Target, the outer membrane chaperone Skp (OmpH) from the Bacteroidota/Chlorobiota group: MKKLLIIITIMFLTNHSFSQELKIGYTNVEYILSFLPETKQVQAEVQAYGTQLQNQLQSKITDFQSKADVFQKSAATLTDIIRADKQEELQNLQASIQKFQTEAQTSIQKKEQDLFKPLFEKISNAINTVSEKNNYSHVFSAGVPGVDVLLYARPSDDISLLVFEELGIDPPPTQE

Starting design, a 74-residue minibinder: QAEAEIKEFIASLAKSFAEAEEQFLRSVFSDEDGSDDGGGFRRSRRAIYLLIFLDLALQFQKFLEKILKNVDKA

Computed backbone of the complex, before any changes:
Amino acid sequence: MKKLLIIITIMFLTNHSFSQELKIGYTNVEYILSFLPETKQVQAEVQAYGTQLQNQLQSKITDFQSKADVFQKSAATLTDIIRADKQEELQNLQASIQKFQTEAQTSIQKKEQDLFKPLFEKISNAINTVSEKNNYSHVFSAGVPGVDVLLYARPSDDISLLVFEELGIDPPPTQE
Amino acid sequence: QAEAEIKEFIASLAKSFAEAEEQFLRSVFSDEDGSDDGGGFRRSRRAIYLLIFLDLALQFQKFLEKILKNVDKA
Repeated sequence: MKKLLIIITIMFLTNHSFSQELKIGYTNVEYILSFLPETKQVQAEVQAYGTQLQNQLQSKITDFQSKADVFQKSAATLTDIIRADKQEELQNLQASIQKFQTEAQTSIQKKEQDLFKPLFEKISNAINTVSEKNNYSHVFSAGVPGVDVLLYARPSDDISLLVFEELGIDPPPTQE
Repeated sequence: QAEAEIKEFIASLAKSFAEAEEQFLRSVFSDEDGSDDGGGFRRSRRAIYLLIFLDLALQFQKFLEKILKNVDKA
């Protein structure tokens, strides 16, 4: 009797150890991001930053064009040494413009990433909270272009409405 | 003679600008991703890059037209 009771107890305990509960949800993080009130402000700030860099690049191009125009009109009357010096100046200005253009692109990308980072963290935290409250074991990102991880998912496994509620955002009307 | 060397130098600068602009455009649009239903995040990035590109393309065209007009006159 006692040995049989111990065996049954061990089997019961081992069955609990093998039980894994999977509850899989999904959401489109970029869709949620598009409805955050902060998103429009961040987009405006990135655009204003890009405009500042565009204005600086404009000034460099205008300076180059002015100097190139003067050179074209007067270079034939210059000594060989002065002409070579002016040619080098124009080549250096062109290289400076190209370098600034590349750096501006990188700087805009970083500015965008830095400004959106806290918004992505806000969504990530909301997803974590929703998942813990509703016992989701995994939540997949949906709607990533070029990476089709979810070929099919039930509409009922879409946690986006729960995430909107957690964020305190009115969700858009239900779409078909 | 000197005018021919100046013309060749200016044409070389214009070509170098055209190549630099093409490389810049390629880097801006080679952010790649297929560009389908990207969220507003990706569209915002494209809009900013397109503003910079359009302005530069217009000025590059004006520069080439002005330089080529002056060279042809000589």

The site was almost entirely helical and rich in glutamines, interspersed with hydrophobic residues such as target L57, F64, F71 and I108 and charged ones such as target E30, R83 and E112. The binder met it with two helices joined by a loop. Every structure and binding effect here was computed, not measured. Each variant was compared with the parent sequence, meaning the best design up to that point.

## Variant 1: F9→L/F41→I/S44→P

Binder F9, in helix 1, lay against target F71, Q87, L90 and Q91. In helix 2, F41 touched target L33, E112, F116 and F120, while S44 grazed target Q43 and E112. With these edits, the predicted association deteriorated sharply.

The variant could not be placed reliably and was dropped. Losing aromatic rings at both ends of the site could explain this, as could a proline disrupting helix 2.

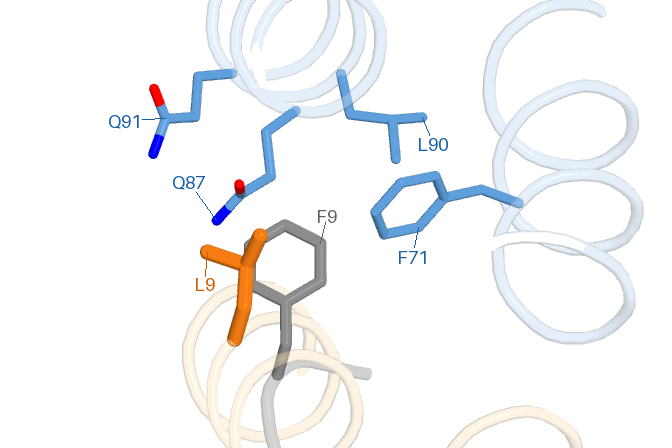
F9→L beside target F71, Q87, L90 and Q91, with the old side chain gray, the new one orange and target residues blue. The close-ups each come from a single predicted structure, whose polar contacts are dashed; a bond that most other predictions lack is treated as absent in the text.

## Variant 2: Q23→L/I67→M

Binder Q23, in helix 1, had no lasting contact, and I67, late in helix 2, only brushed target Q72. This pair helped predicted binding and entered the parent sequence.

L23 stayed off the target, but M67 reached target A68 and formed a backbone hydrogen bond to target Q72. Binder I10 and V71 also gained contact with that glutamine. The longer, more flexible methionine may have seated this end better, though leucine could have contributed by stabilizing its helix.

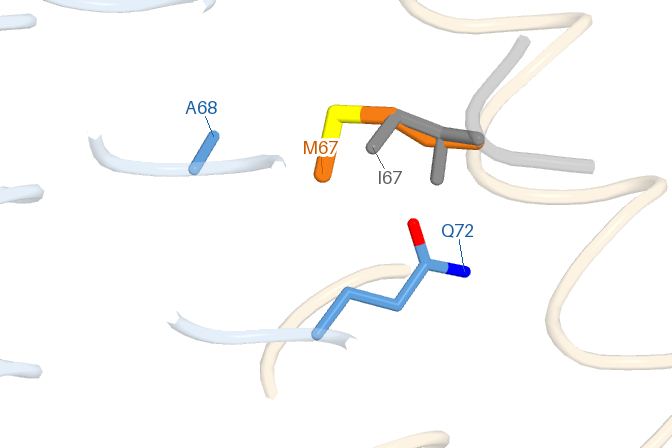
I67→M with target A68 and Q72.

## Variant 3: E5→L/F24→M

Near opposite ends of helix 1, binder E5 skimmed target R83 and F24 rested on target Q101, T102 and Q105. The predicted effect was strongly unfavorable.

No trustworthy binding mode emerged, and the parent sequence stayed. Methionine may have been a poor substitute for a flat ring lying across glutamines, and leucine removed a negative charge near an arginine. Either could have been responsible.

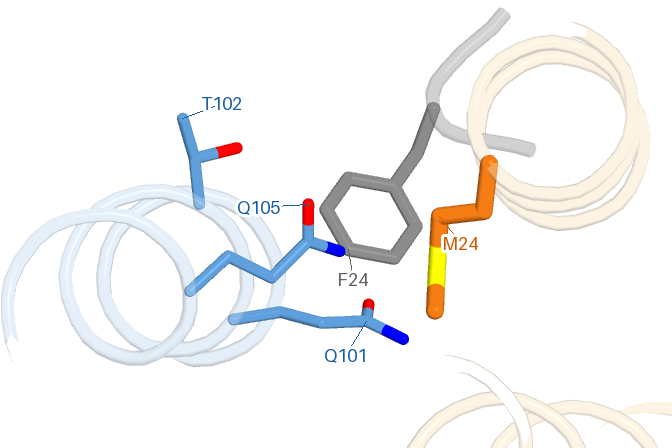
F24→M with target Q101, T102 and Q105.

## Variant 4: G38→K/R45→S/I52→L

Binder G38, in the loop, lightly touched target E30 and P145. In helix 2, R45 formed a salt bridge with target E112, and I52 leaned on target Q54. The computed outcome was essentially no change, so the edits were not kept.

K38 grazed target Q113, S45 contacted target Q43, and L52 made a backbone hydrogen bond to target Q54. The R45 salt bridge was apparently dispensable, unless gains such as binder F53 meeting target L53 offset its loss.

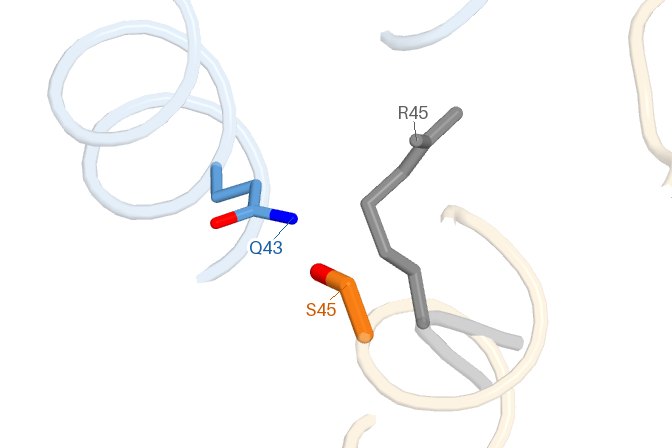
R45→S with target Q43, the old binder laid onto the new pose.

## Variant 5: F17→Q/F63→I

Binder F17, midway along helix 1, covered target Q94, I97 and Q98, while F63, in helix 2, touched target Q65 and A68. The predicted verdict was beneficial, and both edits were carried forward.

Q17 hydrogen-bonded to target Q98, and I63 sat against target F64 and Q65. Binder F60 gained contact with target Q94, and binder L64 with target F64. An amide suits a glutamine-rich surface because it both donates and accepts hydrogen bonds. Removing two bulky rings may also have let their neighbors settle closer.

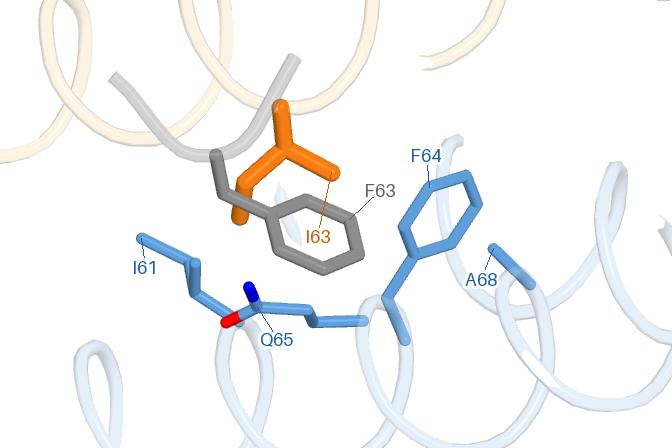
F63→I with target I61, F64, Q65 and A68.

## Variant 6: E5→I/A20→V

In the parent sequence, binder E5 now formed a salt bridge with target R83, and A20 touched target Q98. With these helix 1 edits, the modelled association weakened, and the variant was set aside.

V20 kept the alanine's contact, whereas I5 merely brushed target Q87. At the far end, binder R46 replaced R45 as a partner of target E112. The lost pairing with target R83 was the likelier cost, consistent with the earlier result involving E5→L.

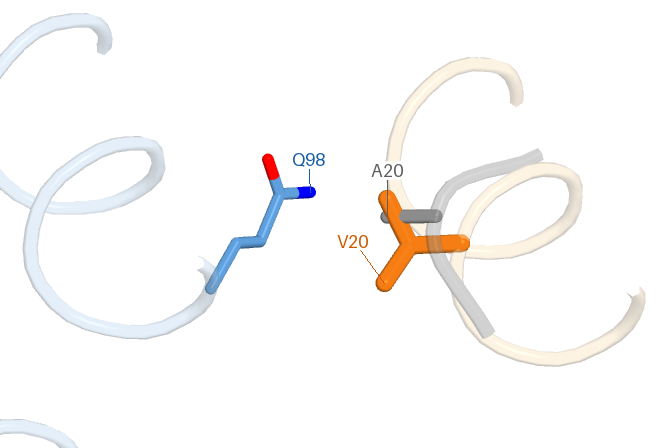
A20→V with target Q98.

## Variant 7: S16→N/R43→W/N70→Y

All three binder residues were marginal contacts: S16 in helix 1 with target Q94 and Q98, and R43 and N70 in helix 2 with target P145 and Q72, respectively. The combination hurt predicted binding and was discarded.

N16 lay against target Q94 and hydrogen-bonded to target Q98, Y70 rested on target Q72, and W43 found no stable partner. Binder R45 lost touch with target Q43. These mostly added contacts did not explain the decline, although an exposed tryptophan and asparagine's low helix propensity were possible costs.

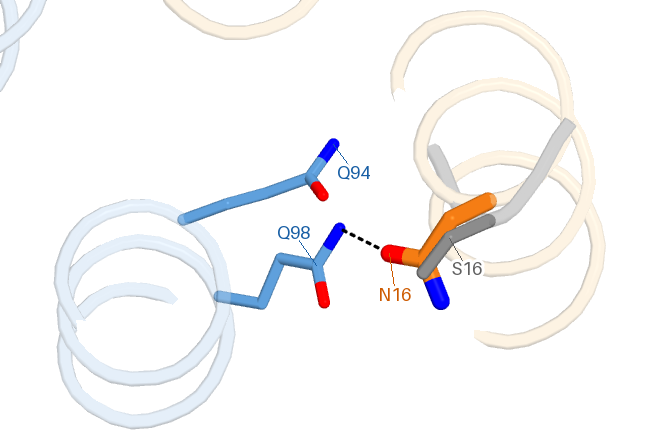
S16→N with target Q94 and Q98.

## Variant 8: F9→L/F60→L

Binder F9 still occupied the patch around target F71 and L90, while F60, in helix 2, spanned target I61, F64, Q94 and I97. The computed effect was highly unfavorable, leaving the parent sequence unchanged.

The model found no convincing placement. Leucine preserves hydrophobicity but lacks phenylalanine's reach and flat face, so either patch may have been underfilled. Because F9→L had already appeared in a similar result, this said little about F60 alone.

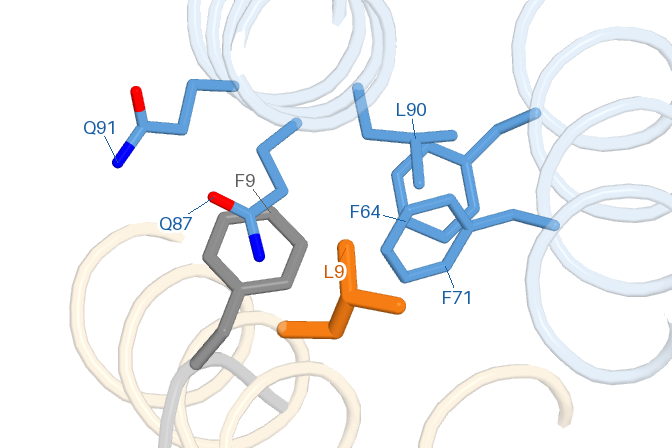
F9→L with target F64, F71, Q87, L90 and Q91, the variant laid onto the earlier design's pose.

## Variant 9: I6→V/F9→L

Binder I6 touched target A75, A76 and R83, one helical turn from where F9 met target F71, Q87, L90 and Q91. The outcome was a steep decline in predicted binding, and neither edit was adopted.

Again the binding mode was uncertain. F9→L had now given this result with three different sets of companions, suggesting that the ring was an anchor, although that edit was never tested alone.

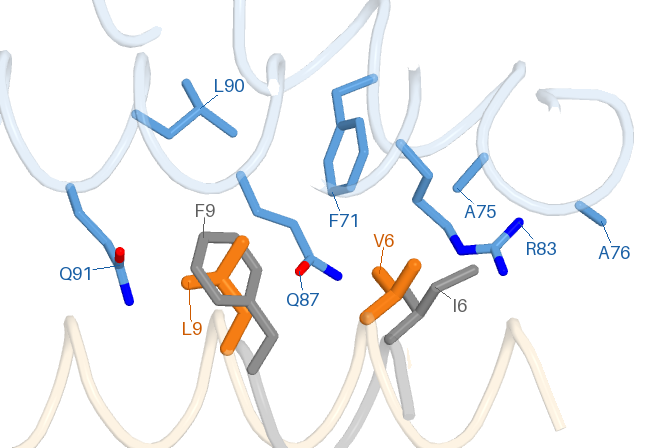
F9→L and I6→V with target F71, A75, A76, R83, Q87, L90 and Q91.

## Variant 10: I6→V/R45→Q

Binder I6 had the same neighbors, target A75, A76 and R83, while R45 touched target Q43 and paired with target E112. The modelled verdict was beneficial, and this became the parent sequence.

V6 contacted target F71 and A75. Q45 gave up the salt bridge but hydrogen-bonded to the backbone of target Q43 and lay against target V46. As with serine earlier, position 45 seemed to manage without a charge. Valine's tolerance here also strengthened the case against F9→L in variant 9.

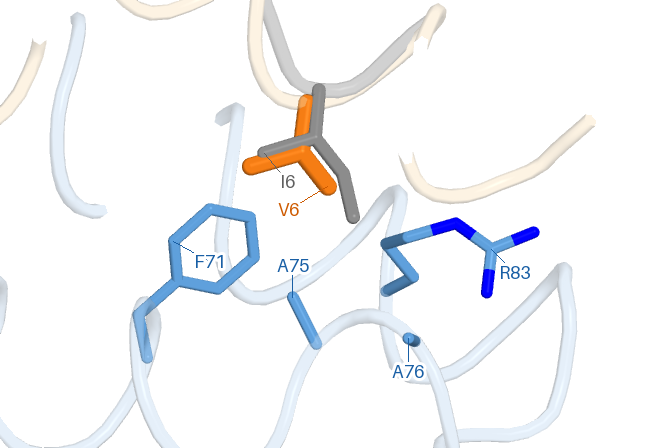
I6→V with target F71, A75, A76 and R83.

## Variant 11: A4→E/I10→F/G40→S/Y49→L

Binder A4 in helix 1 and G40 in the loop had no persistent contacts, and I10 only grazed target Q72. Y49, in helix 2, touched target Q47, G50 and I108, with hydrogen bonds to target Q47 and Q105. With these edits, the predicted association improved, and all four were kept.

F10 settled against target A68 and F71, while E4 and S40 remained off the target. L49 made only light contacts and lost the tyrosine's hydrogen bonds. Elsewhere, binder E5 hydrogen-bonded to target Q87, and binder S27 to target Q105. Another ring beside target F71 was a plausible source of the gain, but it was not isolated.

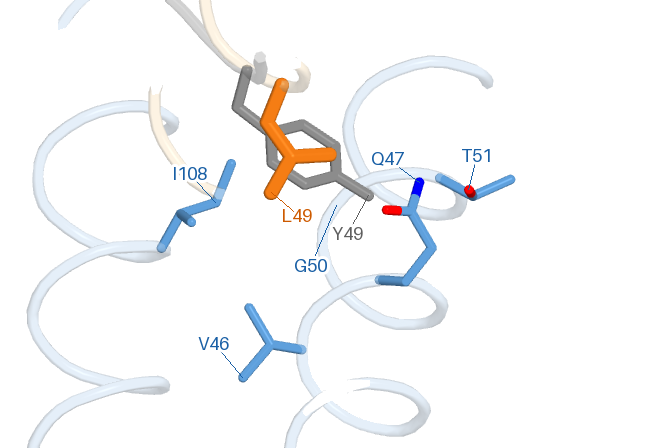
Y49→L with target V46, Q47, G50, T51 and I108.

## Variant 12: A20→V/I52→G/L64→I

Binder A20 touched target Q98, while in helix 2, I52 touched target Q54 and L64 touched target F64. This set helped predicted binding and updated the parent sequence.

V20 and I64 retained their predecessors' partners, and G52 only skimmed target Q54. Binder L49 now rested on target G50 and made a backbone hydrogen bond to target Q54, though binder F10 lost target A68. Removing the side chain at 52 may have allowed a closer approach, despite glycine's usual cost in a helix. The presence of V20 here also pointed to E5→I as the problem in variant 6.

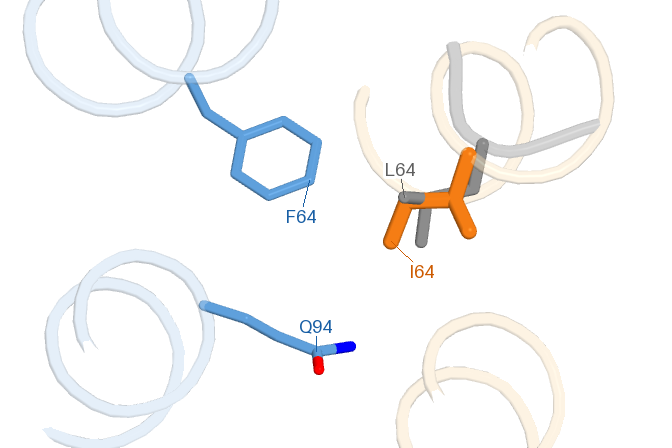
L64→I with target F64 and Q94.

## Variant 13: G38→N/M67→N

Binder G38 had no regular partner, while M67 lay along target A68, D69 and Q72. The predicted effect was negligible, and the parent sequence stood.

N38 brushed target E30, and N67 kept only target A68. Binder F10 picked up target A68 and Q72, perhaps compensating for the shorter side chain at 67, while binder D37 lost target P145.

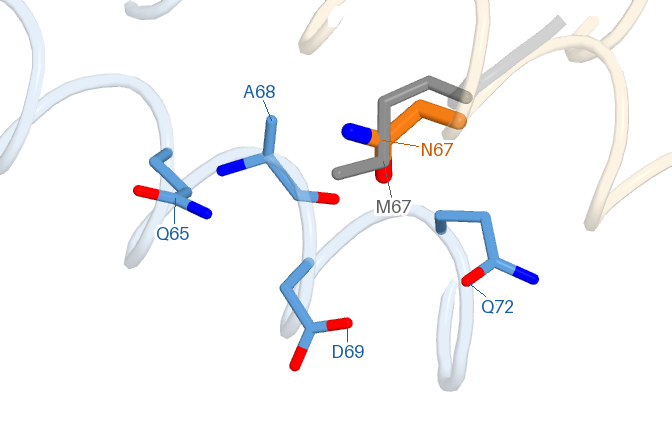
M67→N with target Q65, A68, D69 and Q72.

## Variant 14: E22→A/M67→N

Binder E22, in helix 1, made no sustained contact, and M67 again started against target A68, D69 and Q72. The computed outcome was no appreciable change, so neither edit was retained.

A22 stayed clear of the target, and N67, F10 and D37 behaved as in variant 13. The repetition suggested that methionine was not essential with F10 available nearby.

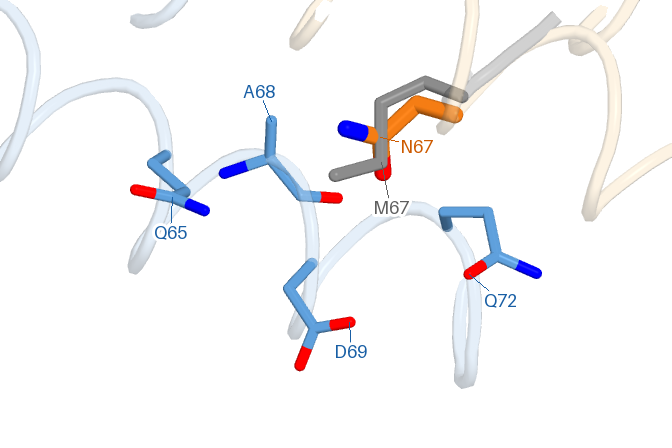
M67→N with target Q65, A68, D69 and Q72.

## Variant 15: R43→K/F53→Y

Binder R43 had no stable contact, whereas F53, in the middle of helix 2, touched target L53, Q54, L57, A104 and I108. The predicted verdict was inconsequential, and the parent sequence remained.

K43 was equally unengaged. Y53 preserved the ring's contacts and added hydrogen bonds to the backbone of target G50 and Q54, while binder L50 lost target Q105. The new bonds may only have repaid the cost of stripping water from the hydroxyl.

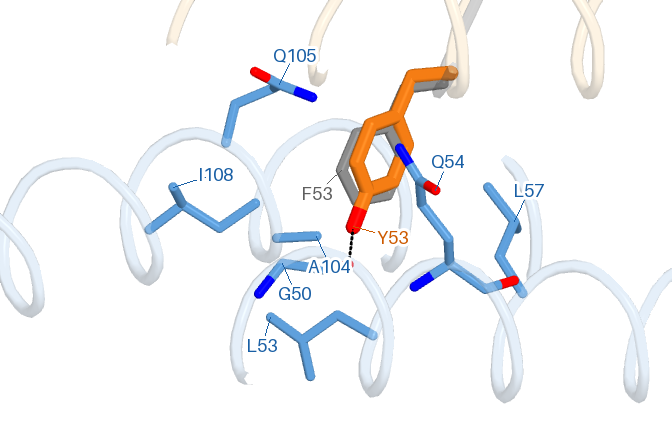
F53→Y with target G50, L53, Q54, L57, A104, Q105 and I108.

## Variant 16: F24→I/R42→Q/L50→V/I63→T

Binder F24 covered target Q101 and Q105. In helix 2, R42 formed salt bridges with target E30 and E112 and lay against target F116 and F120, L50 touched target Q105, and I63 touched target F64 and Q65. With these edits, the predicted association deteriorated, and they were dropped.

Q42 kept only target F116, I24 kept only target Q101, and V50 lost contact, while T63 retained its partners. Arginine probably suited position 42 by offering both charge and a long surface for the rings, but uncovering target Q105 could also have mattered.

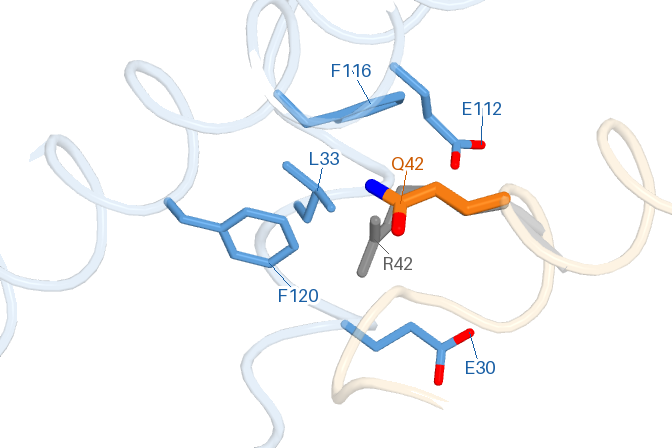
R42→Q with target E30, L33, E112, F116 and F120.

## What the predictions favor

The best design overall was variant 12, with a confidently modelled interface and far better predicted binding than the start. It combined the edits from variants 2, 5, 10, 11 and 12.

Final sequence: QAEEEVKEFFASLAKSQAEVEELFLRSVFSDEDGSDDGGSFRRSQRAILLLGFLDLALQFQKIIEKMLKNVDKA

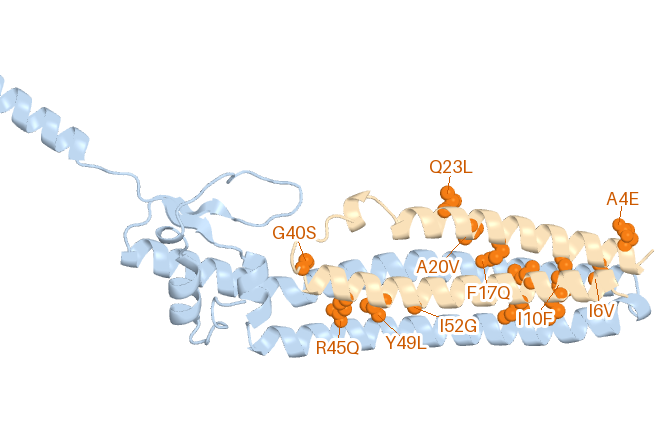
The whole final complex, target pale blue and binder pale orange, with side chains that differ from the start as orange spheres.

The predictions favored aromatic side chains on the target's hydrophobic patches. The strongest evidence was for binder F9 against target F71 and L90, with V6 and F10 alongside. Binder F41 near target L33 and F116, F60 against target F64 and I97, and F24 across target Q101 and Q105 also looked worth keeping, although each was only replaced alongside other suspect edits. Position 53 accepted either phenylalanine or tyrosine.

Charge appeared useful at binder E5, facing target R83, and R42, facing target E30 and E112. Glutamine suited binder position 17, beside target Q94 and Q98, and position 45, beside target Q43. Smaller residues at binder positions 49, 52 and 63 featured in improved designs, while 38 and 67 seemed tolerant.

The predictions argued most strongly against leucine at position 9, and more tentatively against a hydrophobic residue at 5, loss of the arginine at 42, or trading the rings at 24, 41 and 60 for aliphatic side chains.